# Side-chain changes in a minibinder against a phage protein

The site on this phage protein is a largely helical surface rich in methionine, leucine and alanine, interspersed with polar groups and lysines. The problem for a binder is to cover flexible, greasy side chains closely without burying polar atoms that have no partner.

Target sequence: MENMTKTEMANVLAILLGMQGMEGQLMKMSIPAMQAMYNSLNKNAMAFNLAKQQERFAKEHQATAERRAASFEREVKHLKGKK

Starting binder, 91 residues: SEEARERIEDIIELIADIIRALIKLLKQFPPGSDDYKVLIEIIKYLMKQLVEAVKAFKNIVGFKNFSPSTVEVLKKVLKELHEVFKEEAEQ

The two are predicted to dock like this:
């Protein structure tokens, strides 16, 4: 986090915590406390795991929506075919 | 929906692990300091996210139980959260 503004630090921490949109709450912390939080999360590789989980979560939501659309389309065709 | 179950359980364990790391960090700050108070608010927010993830798991899985690893992590984080908020209430 060297050479970062406080706003940039809050943006990074929001990603690591999965708190995108809550950067204003993170900005209430002192800079030393924000640095300590970053070191704690980064040291345990939680930053990498969280980023991967956010990516997987986004893909799951997209895949679920695609499966729902396909299932709905198949059901509509089936119902129309019966009538 | 086995993939969705695994992903939700992964998210639950990740949120729980983040909370546990923040609880350890919390011990570095004087109780009642501004930074301590903000960190408590962050932990409370993540507790809400954990509850939502648990609800999502139940909605997807129905009557199936969590994996043993998820149960263990949830027990640990809930115990540690209880200790943090028990101390807060005693002030």
């Amino acid at each position: 986090m060297e050479n970062m503004t406080k706003t940039e630090m809050a943006n990074v921490l929001a990603i690591l915590l999965g708190m995108q949109g809550m950067e204003g709450q993170l900005m209430k912390m002192s800079i030393p406390a924000m640095q300590a939080m970053y070191n704690s999360l980064n040291k345990n590789a939680m930053a990498f795991n969280l980023a991967k989980q956010q990516e997987r979560f986004a893909k799951e939501h997209q895949a679920t929506a695609e499966r729902r659309a396909a299932s709905f389309e198949r059901e509509v065709k089936h119902l129309k075919g019966k009538k | 929906s086995e993939e969705a179950r695994e992903r939700i359980e992964d998210i639950i364990e990740l949120i729980a692990d983040i909370i546990r790391a923040l609880i350890k960090l919390l011990k570095q700050f004087p109780p009642g300091s501004d930074d301590y108070k903000v960190l408590i608010e962050i932990i409370k927010y993540l507790m809400k996210q954990l509850v939502e993830a648990v609800k999502a798991f139940k909605n997807i899985v129905g009557f199936k139980n969590f994996s043993p690893s998820t149960v263990e992590v949830l027990k640990k984080v809930l115990k540690e959260l209880h200790e943090v908020f028990k101390e807060e209430a005693e002030q």

All structures and binding effects described here come from computation, and none is an experimental finding.

At the start, L22 and L25 on the binder's first helix lie against target M37, and binder loop residue F29 meets target A33. On the second helix, D35 hydrogen-bonds to target S30, while V38, I42 and Y45 cover a patch including target M19, M22, L26 and M29. Each mutant is made from, and compared with, the incumbent: the best design so far.

## 1. L14→F

Binder L14, on the first helix, has no persistent target contact. With phenylalanine, predicted binding is about the same, and the incumbent stays. The ring meets target F48 in a shifted pose, and binder D10 forms a salt bridge with target K52, but these additions bring no clear benefit.

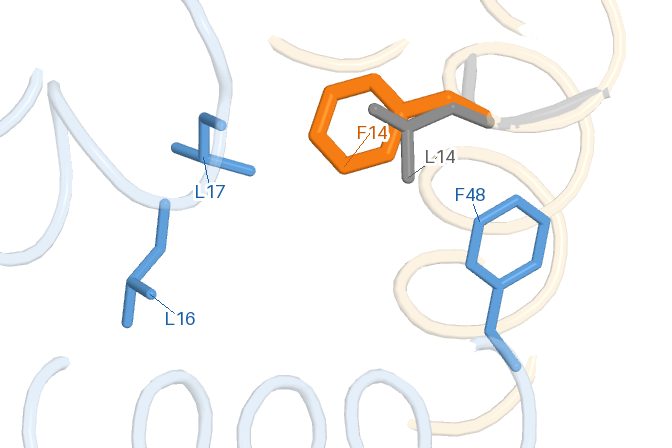
Binder L14→F near target L16, L17 and F48, with the old binder laid onto the new pose, the old side chain gray, the new one orange and target residues blue. Only one of the repeated predictions is pictured each time, with dashes for its possible hydrogen bonds; the description keeps to bonds found in a majority of the models.

## 2. R7→M + D10→Y

Neither of these first-helix binder residues holds a steady contact. The pair is expected to hurt and is dropped. M7 reaches target R56 and F57, and Y10 meets target Q53. These contacts do not explain the loss, and neither change can be singled out.

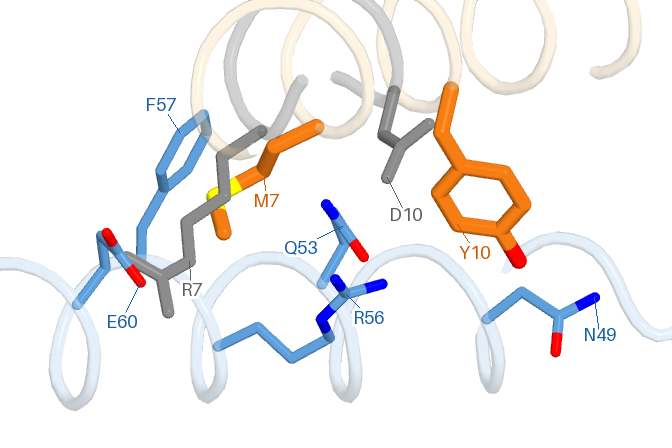
Binder R7→M + D10→Y with target Q53, R56 and F57.

## 3. I18→L + L22→M

On the binder's first helix, I18 grazes target L16, L17 and L41, while L22 rests on target L17 and M37. Predicted affinity hardly moves, so neither change is kept. L18 meets target L17, M46 and L50, and the new methionine adds target L41 to its predecessor's partners. This stretch seems to tolerate some variation in hydrophobic shape.

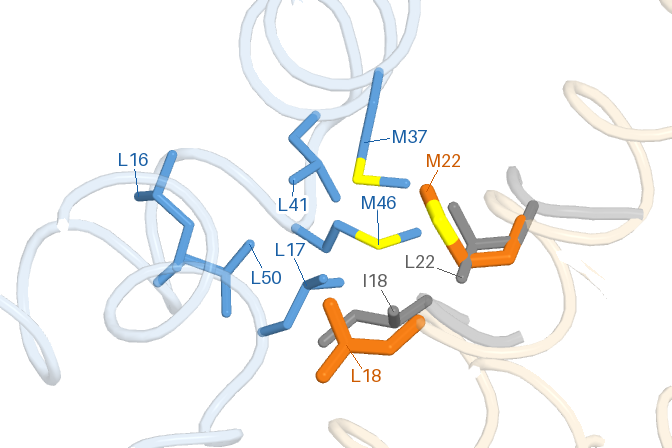
Binder I18→L + L22→M among target L17, M37, L41, M46 and L50.

## 4. A4→S + L14→F + D35→E

Binder A4 and L14 lack steady partners, whereas D35 hydrogen-bonds to target S30, including its backbone, and touches target A33. Predicted binding is far weaker, and the mutant is discarded. It cannot be placed reliably on the target. Since L14→F alone is neutral, the longer glutamate may be disrupting the S30 bonds, though A4→S or the combination could be responsible.

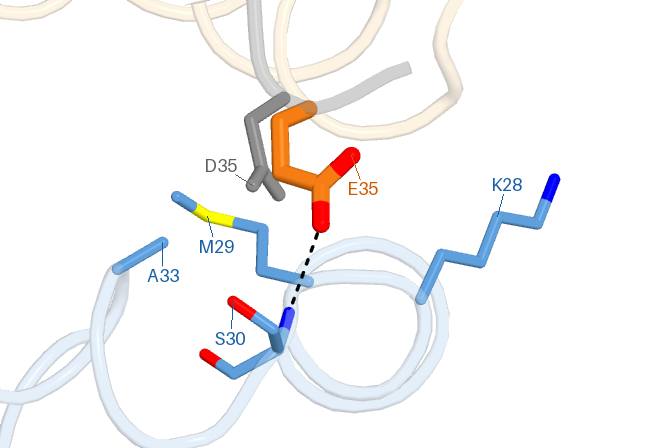
Binder D35→E beside target K28, M29, S30 and A33.

## 5. L25→I

L25, on the binder's first helix, sits against target A36 and M37. The isoleucine mutant is expected to be a much weaker binder, so leucine stays. No dependable bound arrangement emerges. Isoleucine branches closer to the backbone, which may spoil a close fit or strain the helix.

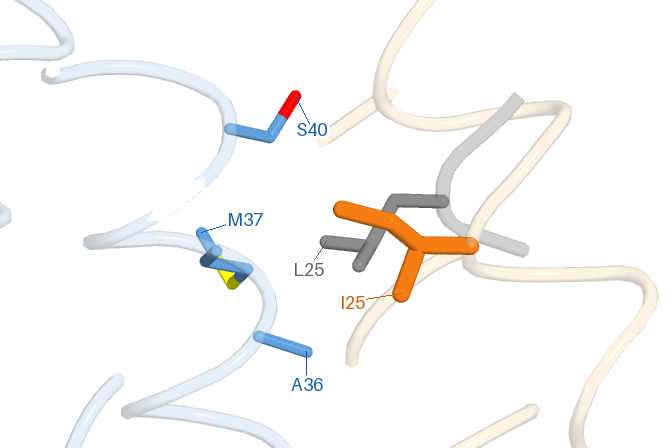
Binder L25→I facing target A36, M37 and S40.

## 6. E41→M

Binder E41, on the second helix, makes no lasting contact. Predicted affinity rises, and this mutant becomes the incumbent. M41 lies against target M19, while binder I18, L39 and I42 gain contacts with target L41, M29 and L17, respectively. Replacing a charge with a flexible nonpolar chain probably extends the hydrophobic face over the methionine-rich patch.

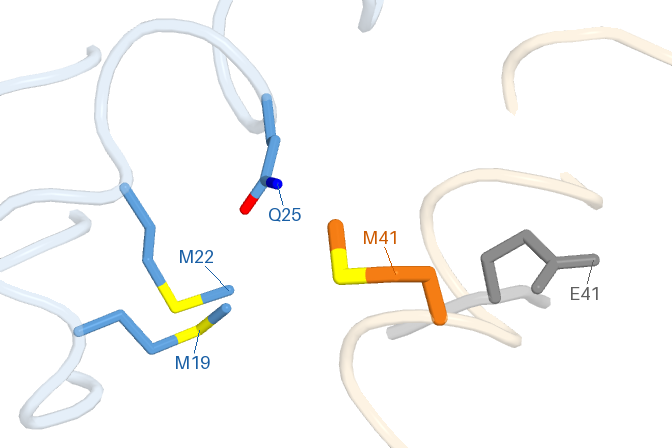
Binder E41→M near target M19, M22 and Q25.

## 7. L14→F + I42→V

Binder L14 now touches target A47, and second-helix I42 nestles among target L17, M19, L26 and M37. Predicted binding is essentially unchanged, and the incumbent stands. In a shifted pose, valine retains only target L17 and M19, while binder F14 and D10 engage target F48 and K52. Gains on one helix may offset losses on the other.

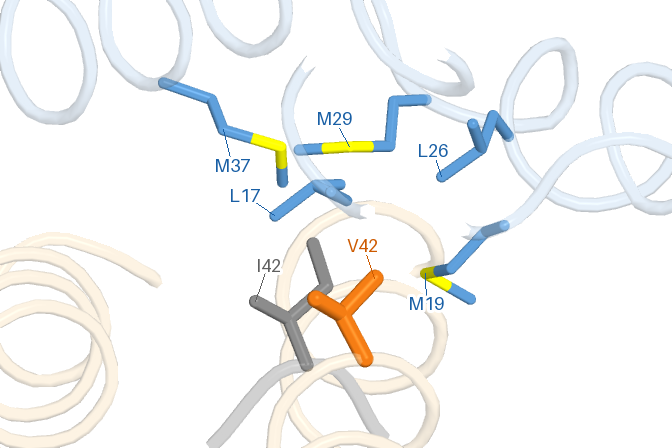
Binder I42→V among target L17, M19, L26 and M37.

## 8. L46→R

L46, on the binder's second helix, only brushes target L17 and F48. Predicted affinity falls sharply, and the change is rejected. Arginine hydrogen-bonds to the backbone of target L17, but the pose moves: binder Y45 loses its bond to the target G18 backbone, and binder L39 leaves target M29. A long charged chain is probably costly in these nonpolar surroundings.

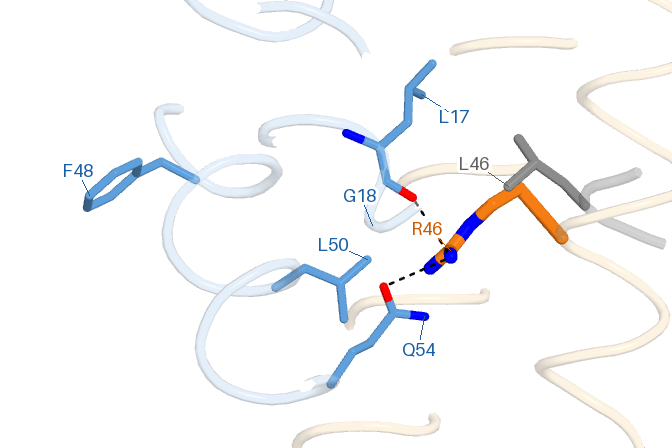
Binder L46→R with target L17, G18 and F48.

## 9. Y45→W

Binder Y45, on the second helix, covers target M19 and M22 and hydrogen-bonds to the target G18 backbone. Tryptophan is expected neither to help nor to hurt, and is not adopted. It touches all three residues without that bond, so its broader ring may compensate.

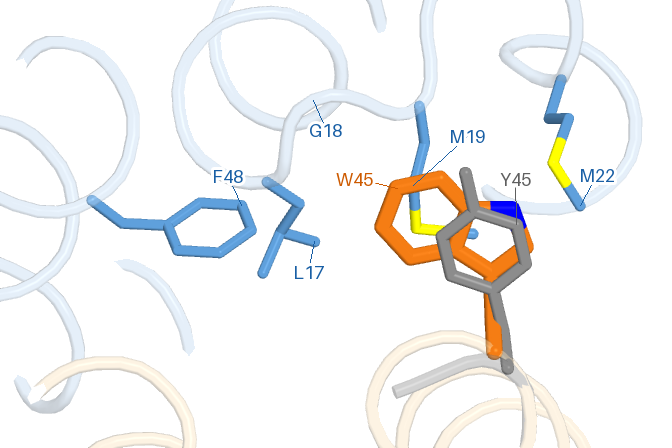
Binder Y45→W beside target G18, M19 and M22.

## 10. R7→H

Early in the first helix, binder R7 makes glancing contact with target Q54. Predicted affinity stays level, and arginine remains. Histidine meets target E73, outside the main site, where contact apparently adds little.

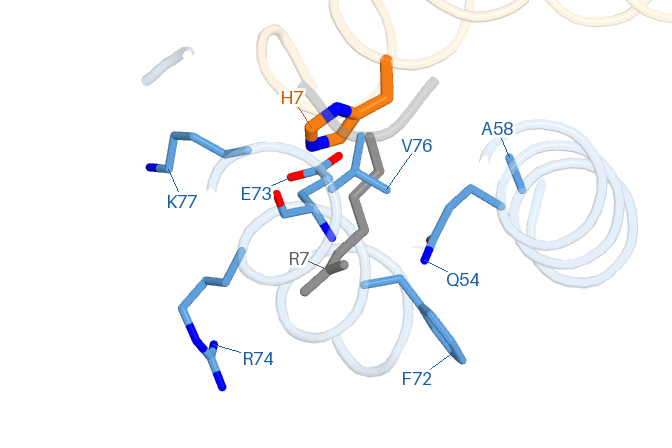
Binder R7→H with target Q54, F72 and E73.

## 11. A56→N

Binder A56, on the second helix, has no regular target partner. This mutant is expected to bind about as well as the incumbent and is set aside. The pose shifts, and asparagine skims target E55 and K59, probably too lightly to matter.

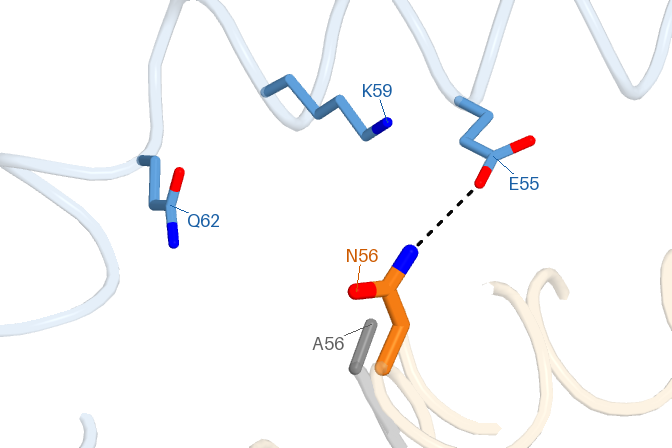
Binder A56→N near target E55, K59 and Q62.

## 12. I15→L + I18→Y

On the binder's first helix, I15 grazes target F48, and I18 contacts target L41, N44 and F48. Predicted binding is stronger, and both changes are carried forward.

L15 has no steady partner, while Y18 lies against target L16, L17, L41 and N44 and hydrogen-bonds to the L16 backbone. The pose shifts, and binder D10 pairs with target K52. Tyrosine plausibly suits this spot by offering a ring to the leucines and a hydroxyl to the backbone, but the two changes are not tested separately.

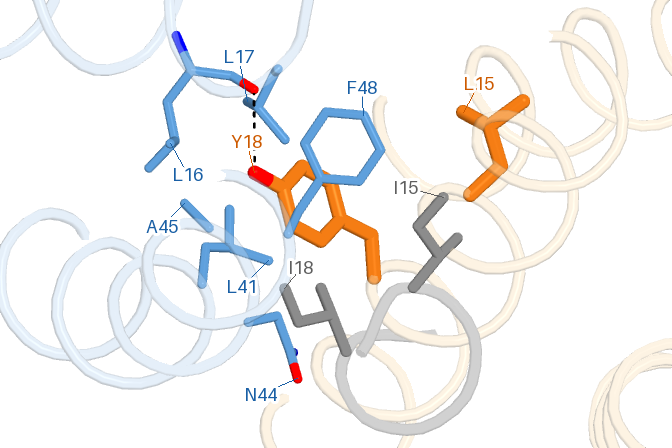
Binder I15→L + I18→Y among target L16, L17, L41, N44 and F48.

## 13. D10→Y + L14→Y

Binder D10 and L14 both touch target F48, and D10 also forms the salt bridge with target K52. Little changes in predicted affinity, so the incumbent holds. Both tyrosines meet F48, and Y10 also rests on K52 and hydrogen-bonds to target N49. These contacts may merely repay the lost salt bridge and binder Y18's lost packing against target L16.

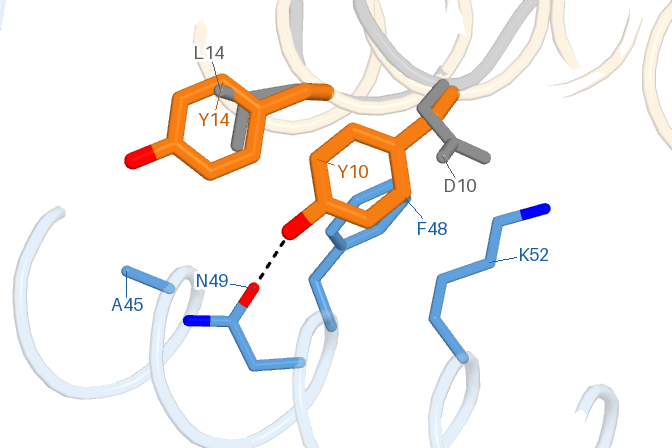
Binder D10→Y + L14→Y near target F48, N49 and K52, with the old binder laid onto the new pose.

## 14. D10→Y + L14→Y + H82→A

The same replacements opposite target F48 and K52 are joined by a change at binder H82, a third-helix residue without steady target contact. Predicted binding is again comparable, and nothing is kept. Both rings meet F48 and Y10 touches K52, without the bond to target N49. A82 finds no partner, suggesting that this position matters little.

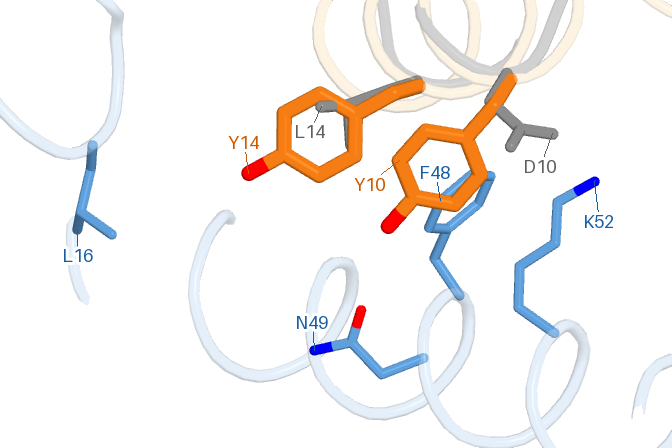
Binder D10→Y + L14→Y by target F48 and K52, with the old binder superimposed on the new pose.

## 15. D35→E + L46→S

On the second helix, binder D35 bonds to target S30 and touches target A33, while L46 brushes target L17. Predicted affinity is far lower, and both changes are dropped. No trustworthy pose is found. Glutamate may misplace the carboxylate, as suspected in mutant 4, or serine may remove hydrophobic support, but their effects cannot be separated.

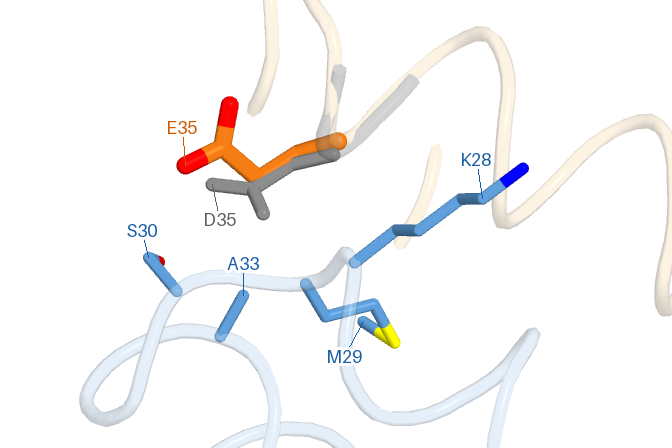
Binder D35→E near target S30 and A33, with the mutant laid onto the earlier design's pose.

## 16. K79→E

Binder K79, on the third helix, has no sustained target contact. Reversing its charge leaves predicted binding much as it is, and lysine stays. Glutamate also lacks a partner, probably being too distant to matter.

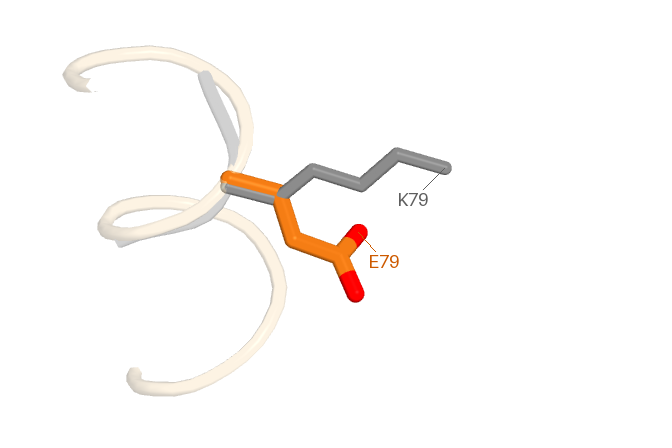
Binder K79→E, with the old binder laid onto the new pose and no target residue near enough to draw.

## 17. Y45→W

In the present incumbent, binder Y45 still bonds to the target G18 backbone and covers target M19 and M22. The mutant is expected to be a similar binder and is not retained. Tryptophan keeps both methionine contacts but loses the hydrogen bond, and binder D10's salt bridge to target K52 disappears. Together with mutant 9, this suggests that either ring can serve here.

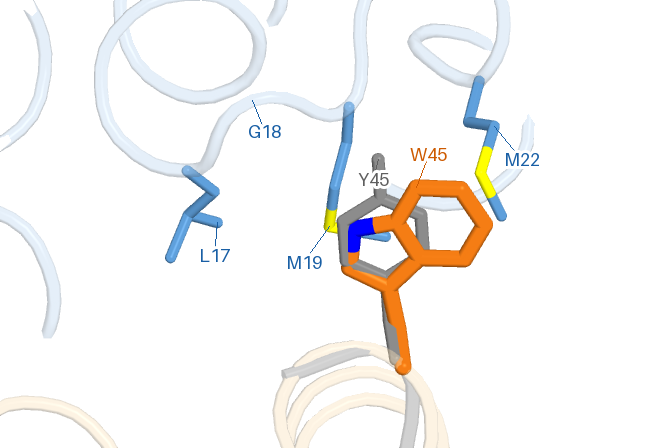
Binder Y45→W by target G18, M19 and M22, with the old binder overlaid on the new pose.

## 18. D10→Y + L14→Y + D17→V

Binder D10 and L14 touch target F48, D10 pairs with target K52, and D17, further along the first helix, only skims target N44. Predicted affinity is higher, and all three changes enter the incumbent.

V17 settles against target N44 and F48, and the tyrosines make the contacts seen in mutant 13. Binder E13 takes over the K52 salt bridge, and binder A21 reaches N44. Only D17→V distinguishes this mutant from mutant 13, so it accounts for the gain in this background, perhaps by replacing a charge beside F48 with nonpolar surface. Whether it helps without the tyrosines is untested.

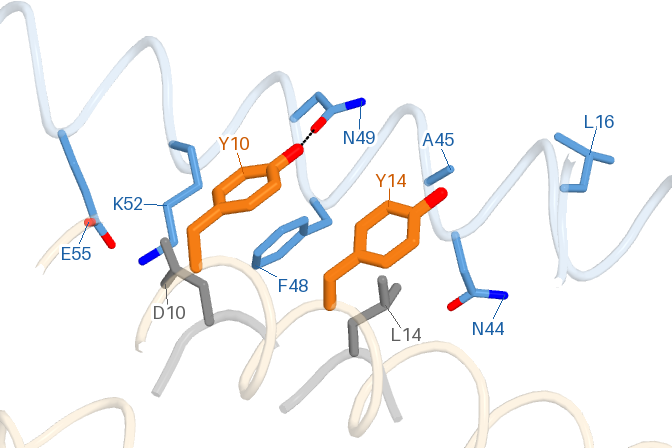
Binder D10→Y + L14→Y with target N44, F48, N49 and K52.

## The final design and what the target favors

Mutant 18 is the best overall, with predicted binding far stronger than the starting design's. It carries D10→Y + L14→Y + I15→L + D17→V + I18→Y + E41→M.

Final sequence: SEEARERIEYIIEYLAVYIRALIKLLKQFPPGSDDYKVLIMIIKYLMKQLVEAVKAFKNIVGFKNFSPSTVEVLKKVLKELHEVFKEEAEQ

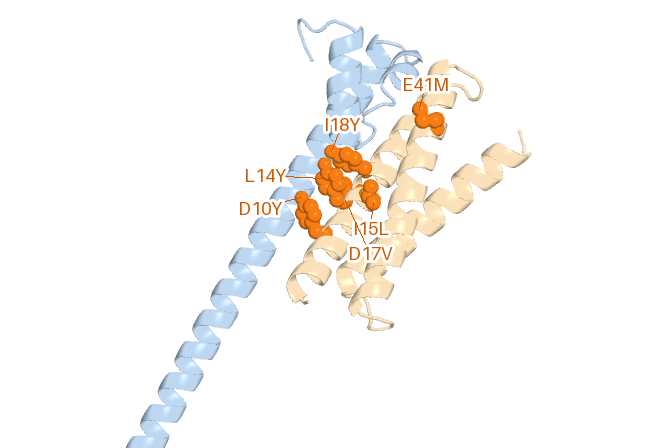
The whole final complex, with the target pale blue, the binder pale orange and side chains that differ from the start as orange spheres.

The predictions favor a continuous, mostly nonpolar face across two binder helices. On the first, Y10, Y14 and V17 gather around target F48, with acidic E13 beside target K52. Binder Y18, introduced together with L15, ends up against target L41 and A45, while binder L22 and L25 cover target M37.

On the second helix, the predictions favor hydrophobic side chains at binder positions 38, 39, 41 and 42 over target M19, L26 and M29. They also favor keeping an aromatic ring at 45 and the short aspartate at 35, bonded to target S30.

They argue against isoleucine at binder position 25 and arginine at 46. Glutamate at 35 and serine at 46 are also suspect, although neither is tested alone. Peripheral changes and those on the third helix offer no predicted gain, whereas the clearest gains come from replacing underused acidic residues beside the target's hydrophobic patches with nonpolar ones.